Scientist: Let me put both chains in front of us. The target is 7,8-dihydroneopterin aldolase from Enterobacterales, an enzyme of folate biosynthesis; the chain shown may be only one domain of it.
Target sequence: MDIIFIEQLVIFTTIGIYDWEKNIKQKLILDVEMMWDKNLSNNRDDIDNYLNYSDVSEAILTYLTDNHFLLIEKVAEGVANLLMKKFGCPGVYIKVSKPNAVAQAKQVGIKIKRGLFLKNLI
The binder is a 66-residue miniprotein, and this is the starting version.
Starting binder sequence: MSLEEQAKAALEELKKTDPEFKNAKEFRIVKVDGEYYAMLFGDPKPSEYGYYNEYDPPVKVVKLKQ

The predicted pose of the binder on its target:
């Protein structure tokens, strides 16, 4: 079982509960780890059947650009569901960071694990 | 029971107990480190403030027995 990762993916999206936030884009930073096994989708041995991190990155960017969220928890959950459904990942780890949310902190955020990620893995 | 029958049974049980899976019909069987699992896909939902797409159903994963 391999882990494919995307680190520090910068995304601008509409997020927040206040009406003024609905008209602006705010910076989020995503770190993504995906469980991948070359035998998951179709049992083909060619290079075109492996998980393409460029396609993953594009799907995440499109998803977050096309949707509005109230909470970073919903961003993380939506991305996890997207990756598991669209790319067939049996497990994912998502970290969503908001770098300018608290003056005394470099960033704040949420980390989630879904599916088989770290389940029964040591 | 076959792996497919086990996955279908797990989905039917989840449909009874989880509102997010009430109309669920899709699962995917995967093999990870020699063990079999069913990925159970729930109902797609609209977001509170925007669009939803078919890539946003909740997902549950259960272990299957050979």
């Amino acid at each position: 079982m391999d882990i494919i990762f995307i680190e520090q993916l910068v995304i601008f999206t509409t997020i927040g509960i206040y009406d003024w936030e609905k008209n602006i884009k705010q910076k989020l930073i995503l770190d993504v780890e995906m469980m991948w096994d070359k035998n998951l989708s179709n049992n083909r041995d060619d290079i075109d059947n492996y998980l393409n991190y460029s396609d993953v990155s594009e799907a995440i960017l499109t998803y977050l650009t096309d949707n509005h969220f109230l909470l970073i928890e919903k961003v993380a959950e939506g991305v996890a569901n997207l990756l598991m459904k669209k790319f067939g990942c049996p497990g994912v780890y998502i970290k969503v960071s908001k770098p300018n949310a608290v003056a005394q902190a470099k960033q704040v955020g949420i980390k989630i694990k879904r599916g088989l990620f770290l389940k029964n893995l040591i | 029971m076959s792996l497919e029958e086990q996955a279908k049974a797990a989905l039917e049980e989840l449909k009874k107990t989880d509102p997010e899976f009430k109309n669920a019909k899709e699962f995917r069987i995967v093999k990870v480190d020699g063990e079999y699992y069913a990925m159970l896909f729930g109902d797609p939902k609209p977001s509170e403030y925007g669009y939803y797409n078919e890539y946003d159903p909740p997902v549950k994963v259960v272990k299957l027995k050979q």
Where on the target does it sit?

Colleague: On a mixed surface. The target offers a helix with Asn81, Leu82, Met84 and the lysines 85 and 86, then a loop with Gly88, Cys89 and Pro90. To one side lie Met1 and Leu116; to the other, Tyr63, Leu70 and Lys74. The binder covers this with three strands and the loops between them. On its strands, Glu26 forms a salt bridge with the target's Lys85, Val32 and Tyr37 rest on Leu116, Met39 lies against Met84 and Pro90, and Phe41 covers Lys85. In its long loop, Tyr55 sits over Leu82.

Scientist: And how do we know what a mutation does?

Colleague: We only infer it. The structures are computed, and each effect is read from how favourably a structure prediction model rates the interface; nothing here is measured. Each trial starts from the working design, which changes only when a trial beats it.

Scientist: Start with the binder's long loop. If proline 57 to isoleucine were made, would binding to the target suffer?

Colleague: No, binding is predicted to improve, so isoleucine 57 joins the working design. Pro57 touches the target's Lys85, and Ile57 still does. Nearby, Tyr55 now also reaches Lys85 and Asp56 hydrogen-bonds to Asn81, although Arg28 comes uncomfortably near Lys85, positive against positive. Isoleucine probably helps by offering more greasy surface to the carbon chain of that lysine.

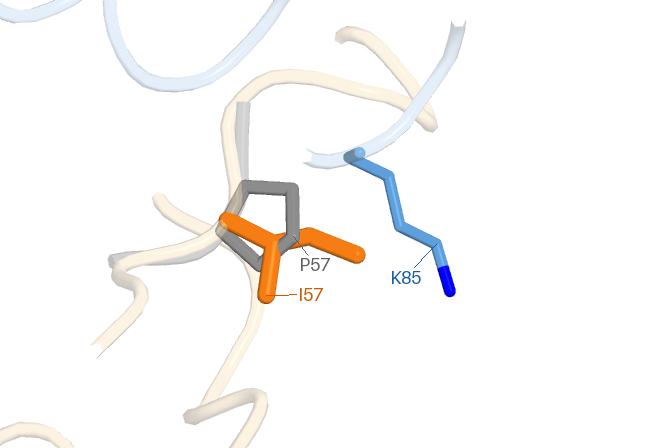
Proline 57 to isoleucine, with the old side chain in gray, the new one in orange and the target's Lys85 in blue. The close-ups each come from a single predicted structure, whose polar contacts are dashed; the discussion ignores those that don't recur across predictions.

Scientist: I'm tempted to drop the next set from the panel: tyrosine 37 to arginine, glutamate 48 to aspartate and lysine 60 to asparagine, all together. Would that mean missing a better binder?

Colleague: No, drop it; predicted binding declines sharply. Before the change, Tyr37 lies on the target's Leu116, Glu48 hydrogen-bonds to the backbone of Leu70 and rests against Lys74, and Lys60 has no steady contact. Afterwards the model cannot place the binder with confidence, so there are no new contacts to interpret. A charged arginine in place of a ring on Leu116 is a plausible culprit, but three mutations came together and the blame can't be divided.

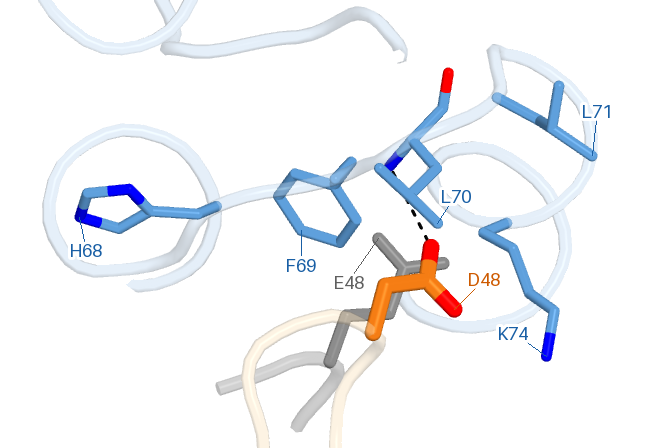
Glutamate 48 to aspartate, with the target's His68, Phe69, Leu70, Leu71 and Lys74.

Scientist: I'm worried that aspartate 33 to tyrosine, in the loop after the first strand, might wreck binding. Should I be?

Colleague: Yes, to a degree: binding is predicted to worsen, though not to collapse. The Asp33 side chain hydrogen-bonds to the backbone of the target's Met1, and its own backbone bonds to Asp37, despite two negative charges sitting close together there. Tyr33 rests on Met1 and Leu121 instead. The likely reason is that this greasy contact doesn't repay the lost hydrogen bonds.

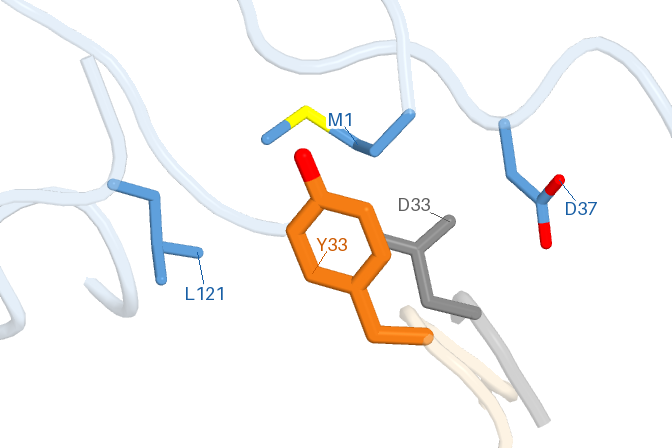
Aspartate 33 to tyrosine, with the target's Met1, Asp37 and Leu121.

Scientist: Is complex formation with the target favoured or disfavoured by aspartate 56 to glycine?

Colleague: Disfavoured, according to the prediction. Asp56 hydrogen-bonds to the target's Tyr63 and Asn81 and lies against Tyr63; Gly56 only grazes the two. Neighbouring Tyr55 gains a backbone hydrogen bond with Leu82 but leaves Lys85. The simplest inference is that glycine, having no side chain, can't replace what the acid was doing.

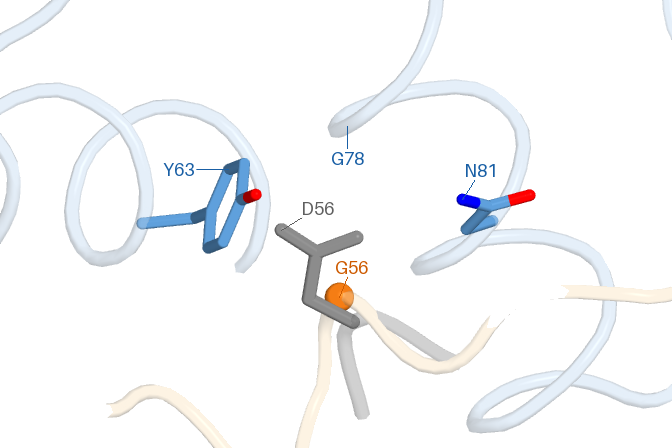
Aspartate 56 to glycine, with the target's Tyr63, Gly78 and Asn81.

Scientist: On the third strand, what does valine 59 to threonine do to the strength of the complex?

Colleague: Nothing notable is predicted, so valine stays. Val59 rests on the target's Met84, and Thr59 does the same. The two side chains are nearly the same size, which probably explains why trading a methyl for a hydroxyl makes so little difference.

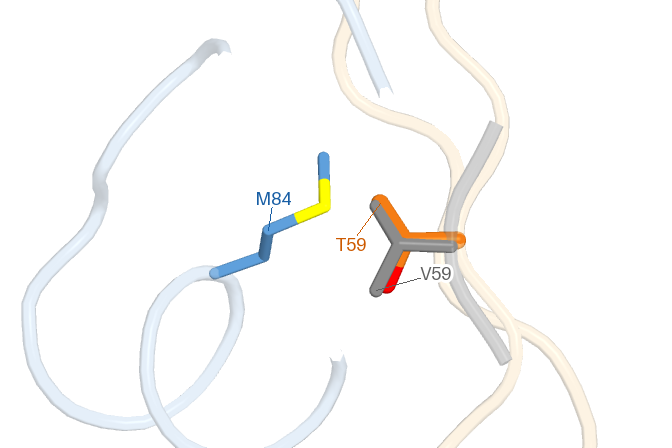
Valine 59 to threonine, with the target's Met84.

Scientist: Same position, then. If valine 59 to isoleucine were made, would binding suffer?

Colleague: No, the model expects it to improve, and isoleucine 59 is carried forward alongside isoleucine 57. Ile59 keeps Met84 and adds Asn81, presumably because it is one carbon longer. The whole binder also shifts a little. Arg28 moves away from Lys85 and settles on Gly88, Tyr51 finds Leu70 and Tyr55 finds Tyr63, while Glu48 leaves Leu70 and Tyr49 leaves His68. So the gain may not all come from the new side chain itself.

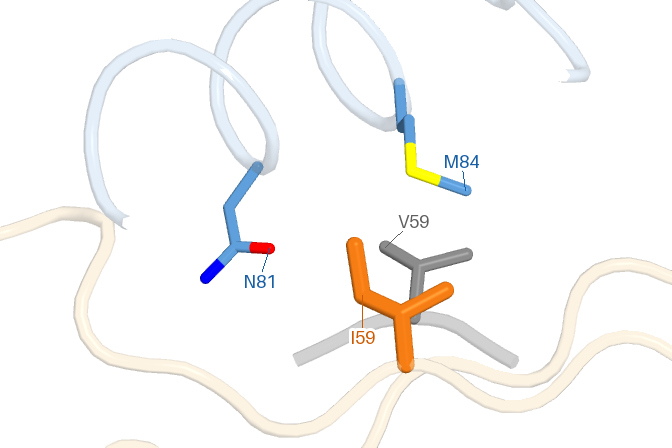
Valine 59 to isoleucine, with the target's Asn81 and Met84.

Scientist: With the binder shifted, I'd look at aspartate 33 to tyrosine again. I'm tempted to drop it this time. Would I miss a better binder?

Colleague: No, leave it out; it is again predicted to bind less well. The contacts at the site don't explain why. Asp33 hydrogen-bonds to the backbone of the target's Met1, and Tyr33 keeps such a bond and packs against Met1 too. Elsewhere, Tyr51 loses Leu70 and Tyr55 trades Gly78 for Lys86, but those are small changes.

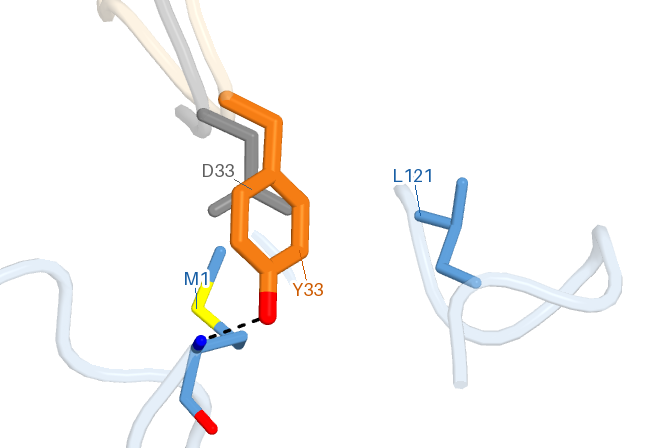
Aspartate 33 to tyrosine in the updated working design, with the target's Met1 and Leu121.

Scientist: Next, three at once: methionine 39 to valine, tyrosine 49 to phenylalanine and aspartate 56 to leucine. I'm worried they might wreck binding. Should I be?

Colleague: Yes, binding is predicted to be far worse, with no confident placement of the binder. In the working design, Met39 lies on the target's Met84 and Pro90, Tyr49 covers Leu70, and Asp56 lightly touches Lys74. A shorter side chain at 39 and a lost negative charge near Lys74 could both hurt, but this trial can't separate them.

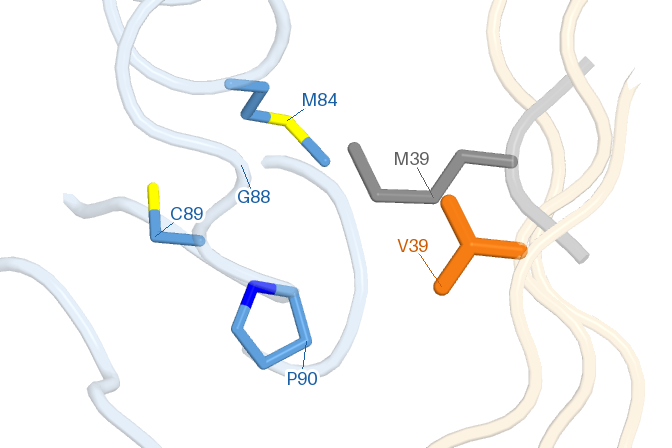
Methionine 39 to valine, with the target's Met84, Gly88, Cys89 and Pro90.

Scientist: Is the complex favoured or disfavoured by proline 46 to serine, in the loop after the second strand?

Colleague: Neither; its predicted strength is about the same, and proline stays. Neither residue has a steady contact with the target, which fits the flat result. Tyr51 does lose its touch on Leu70, apparently at little cost.

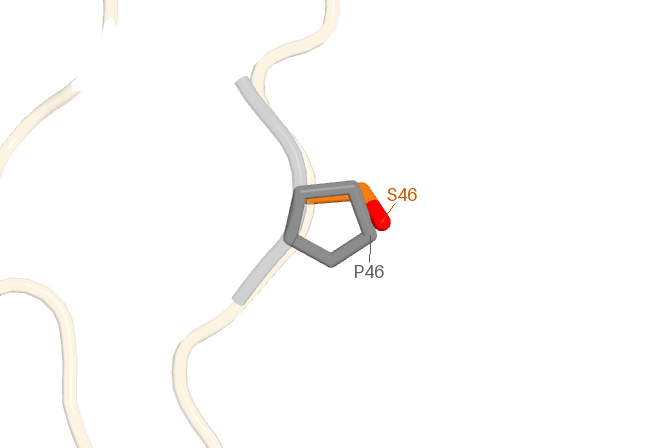
Proline 46 to serine, with no target residue close enough to be drawn.

Scientist: What does lysine 25 to threonine, just before the first strand, do to the strength of the complex?

Colleague: Nothing notable, by the same kind of prediction, so lysine stays. Lys25 doesn't steadily touch the target and neither does Thr25. Losing a positive charge here seems not to matter, probably because the position lies outside the contact surface.

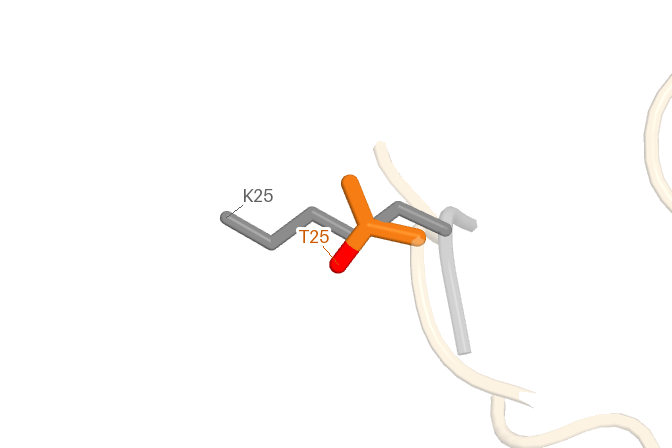
Lysine 25 to threonine, with no target residue close enough to be drawn.

Scientist: If methionine 39 to glutamine, tyrosine 52 to phenylalanine and isoleucine 57 to glutamate were made together, would binding suffer?

Colleague: Yes, severely, in the model's view, and again it finds no placement it trusts. Met39 covers the target's Met84 and Pro90, Tyr52 only grazes Asn67, and Ile57 rests on Asn81 and Lys85 while its backbone hydrogen-bonds to Asn81. Two greasy contact residues become polar or charged, which is the likeliest trouble, but no single mutation can be blamed.

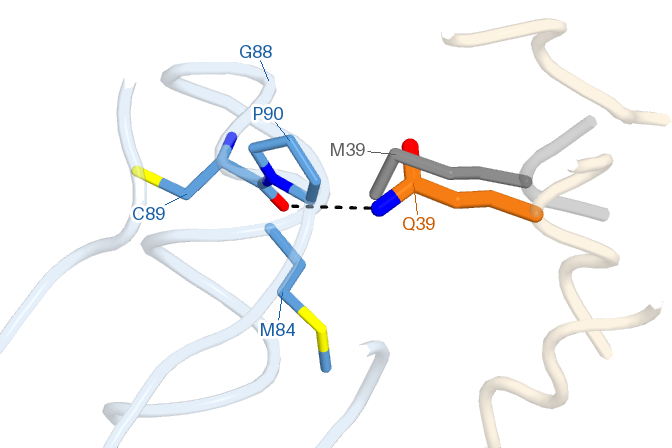
Methionine 39 to glutamine, with the target's Met84, Gly88, Cys89 and Pro90.

Scientist: Then methionine 39 to alanine, alone. I'm tempted to drop it. Would that mean missing a better binder?

Colleague: No, drop it; predicted binding declines. This trial does isolate the position. Met39 reaches the target's Met84 and Pro90, whereas Ala39 has no steady contact with anything on the target. Alanine is probably just too small to fill the space.

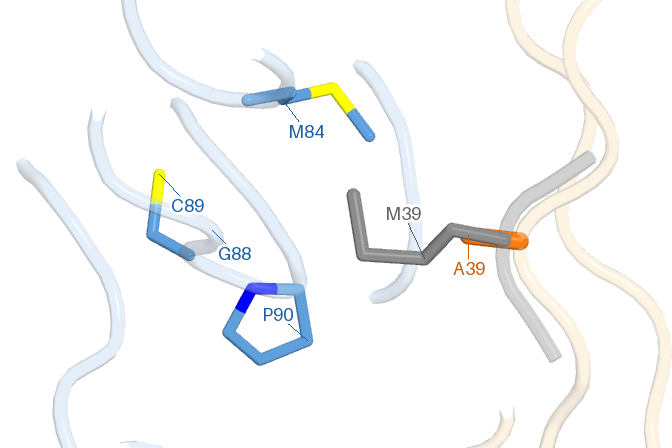
Methionine 39 to alanine, with the target's Met84, Gly88, Cys89 and Pro90.

Scientist: I'm worried about tyrosine 55 to arginine, in the long loop. Should I be?

Colleague: Yes, the predicted loss is large. Tyr55 lies against the target's Tyr63, Gly78, Asn81, Leu82 and Lys85, and its backbone hydrogen-bonds to Asn81. Arg55 holds none of that. Asp56 picks up a hydrogen bond to Asn81 and Ile59 touches Lys85, but this doesn't compensate. A likely reason is that the ring is gone and a positive charge has arrived near a lysine.

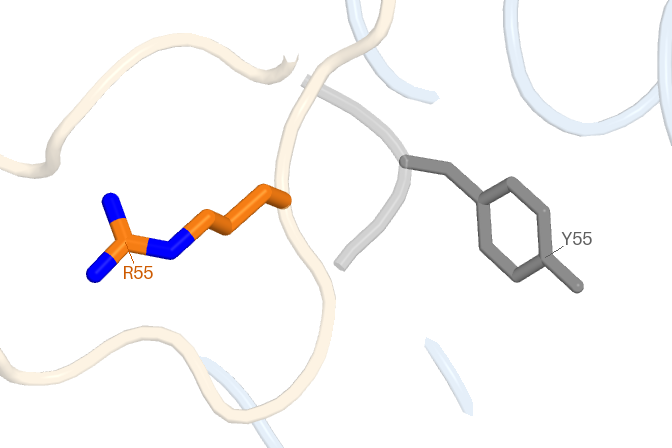
Tyrosine 55 to arginine, the old binder laid onto the new pose, with no target residue close enough to be drawn.

Scientist: Is complex formation favoured or disfavoured by aspartate 56 to histidine?

Colleague: Disfavoured, the model suggests. Asp56 lightly touches the target's Lys74; His56 lightly touches Tyr63 and Asn67 instead. Glu48 moves onto Lys74 and the Tyr51 side chain hydrogen-bonds to the backbone of His68, but Tyr55 loses Gly78 and Ile57 loses Asn81. As with glycine here, the acid is gone, and a negative charge near Lys74 is probably worth keeping.

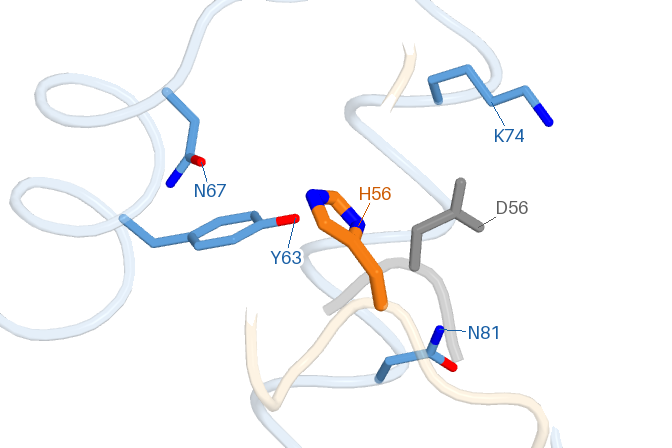
Aspartate 56 to histidine, with the target's Tyr63, Asn67, Lys74 and Asn81.

Scientist: What does phenylalanine 41 to asparagine, on the second strand, do to the strength of the complex?

Colleague: It weakens it greatly, by prediction. Phe41 covers the target's Lys85, and Asn41 has no steady contact. The Arg28 side chain swaps its hydrogen bond to the backbone of Lys85 for ones to the backbones of Met84, Gly88 and Cys89, yet Met39 comes off Met84. Asparagine is small and polar, so it likely can't stand in for a broad aromatic ring over that lysine.

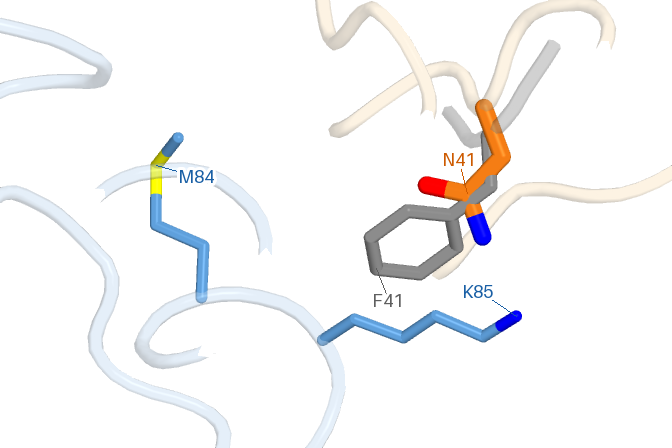
Phenylalanine 41 to asparagine, with the target's Met84 and Lys85.

Scientist: If glutamate 20 to asparagine, aspartate 33 to tyrosine and proline 58 to lysine were made together, would binding suffer?

Colleague: No, a large improvement is predicted, and all three mutations enter the working design. Residues 20 and 58 have no steady contact with the target before or after. Asp33 hydrogen-bonds to the backbone of Met1, while Tyr33 packs on Met1 and Ile122 and its side chain bonds to the backbone of Ile122. Phe41 also gains Met84. Since tyrosine 33 alone did worse twice, it is no obvious source of the gain, and the contacts don't show what is.

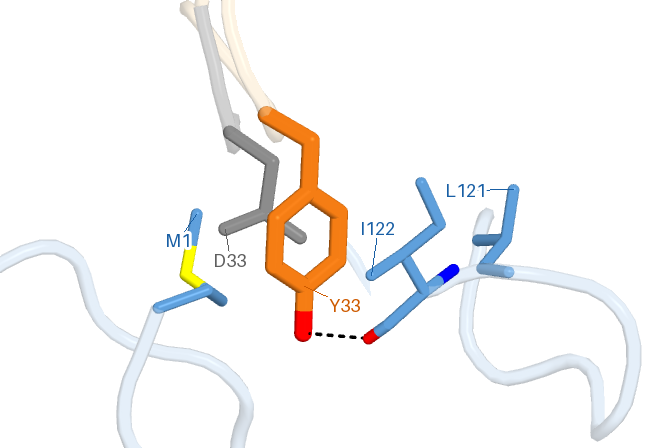
Aspartate 33 to tyrosine, with the target's Met1, Leu121 and Ile122.

Scientist: On the first strand, valine 30 to glutamate. I'm tempted to drop it. Would I miss a better binder?

Colleague: No, drop it; binding is predicted to decline. Val30 and Glu30 both lie against the target's Pro90, but Met39 loses Gly88 and Cys89, and Phe41 loses Met84. The Arg28 side chain gains a hydrogen bond to the backbone of Met84, which isn't enough. A charged side chain is probably a poor partner for a greasy proline.

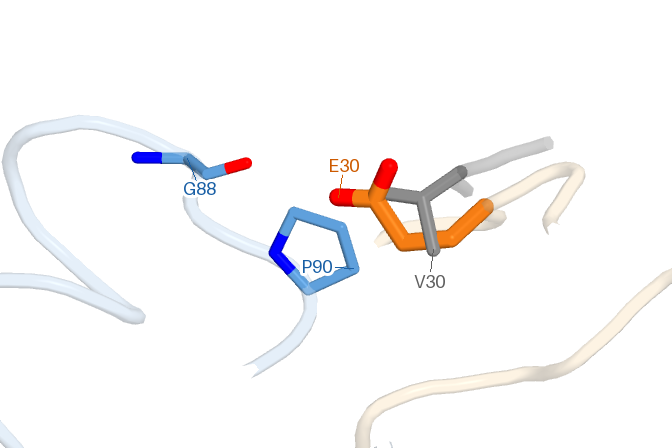
Valine 30 to glutamate, with the target's Gly88 and Pro90.

Scientist: Now tyrosine 33 back to aspartate, keeping asparagine 20 and lysine 58. I'm worried it might wreck binding. Should I be?

Colleague: No, predicted binding stays about the same, so the working design keeps its tyrosine. Tyr33 packs on the target's Met1 and Ile122 and bonds to the backbone of Ile122, while Asp33 merely grazes Met1 and Asp37. Those lost contacts seem to be worth little here. It follows that the large gain doesn't depend on tyrosine 33; it more likely comes from asparagine 20, lysine 58 or the pair, by a route the contacts don't reveal.

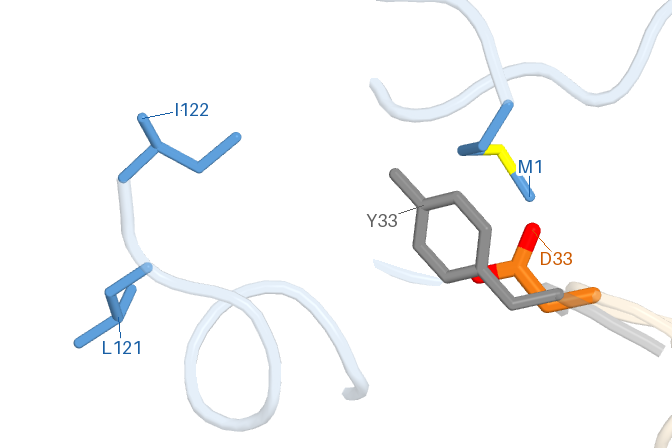
Tyrosine 33 to aspartate, with the target's Met1, Leu121 and Ile122.

Scientist: So where does the working design end up?

Colleague: The best design carries five mutations: glutamate 20 to asparagine, aspartate 33 to tyrosine, proline 57 to isoleucine, proline 58 to lysine and valine 59 to isoleucine. It is predicted to bind far better than the start, with a confidently modelled interface, though whether it binds in reality is unknown.
Final binder sequence: MSLEEQAKAALEELKKTDPNFKNAKEFRIVKVYGEYYAMLFGDPKPSEYGYYNEYDIKIKVVKLKQ

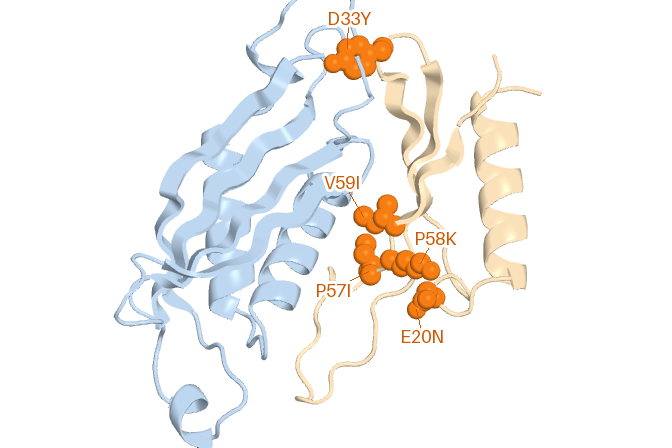
The whole final complex, target in pale blue and binder in pale orange, with the side chains that differ from the start as orange spheres.

Scientist: What does this target want from a binder, then?

Colleague: The predictions favor a greasy, partly aromatic surface over the stretch from Asn81 to Pro90, with acids placed near the lysines. Position 39 wants a long, greasy side chain such as methionine to reach Met84 and Pro90; alanine falls short, and valine and glutamine did badly in company. Position 41 wants an aromatic ring over Lys85, and position 55 a tyrosine among Tyr63, Asn81, Leu82 and Lys85. Position 59 favors isoleucine against Asn81 and Met84, with valine and threonine roughly equal behind it. Position 57 prefers isoleucine to proline, and position 30 does better with valine than glutamate on Pro90.

Scientist: And the charges?

Colleague: Keep the aspartate at 56, near Lys74; glycine and histidine alone were both predicted to be worse there. Glu26 keeps its salt bridge with Lys85 in the final model, though it was never varied. Avoid putting arginine at 55, or small or polar residues at 39 and 41. Treat position 33 as dependent on its surroundings: tyrosine hurt in two earlier versions and made no difference in the last. And don't ignore residues off the interface. Positions 25 and 46 tolerated change, but 20 and 58, which never steadily touch the target, arrived with the largest predicted gain, and their separate shares remain unknown.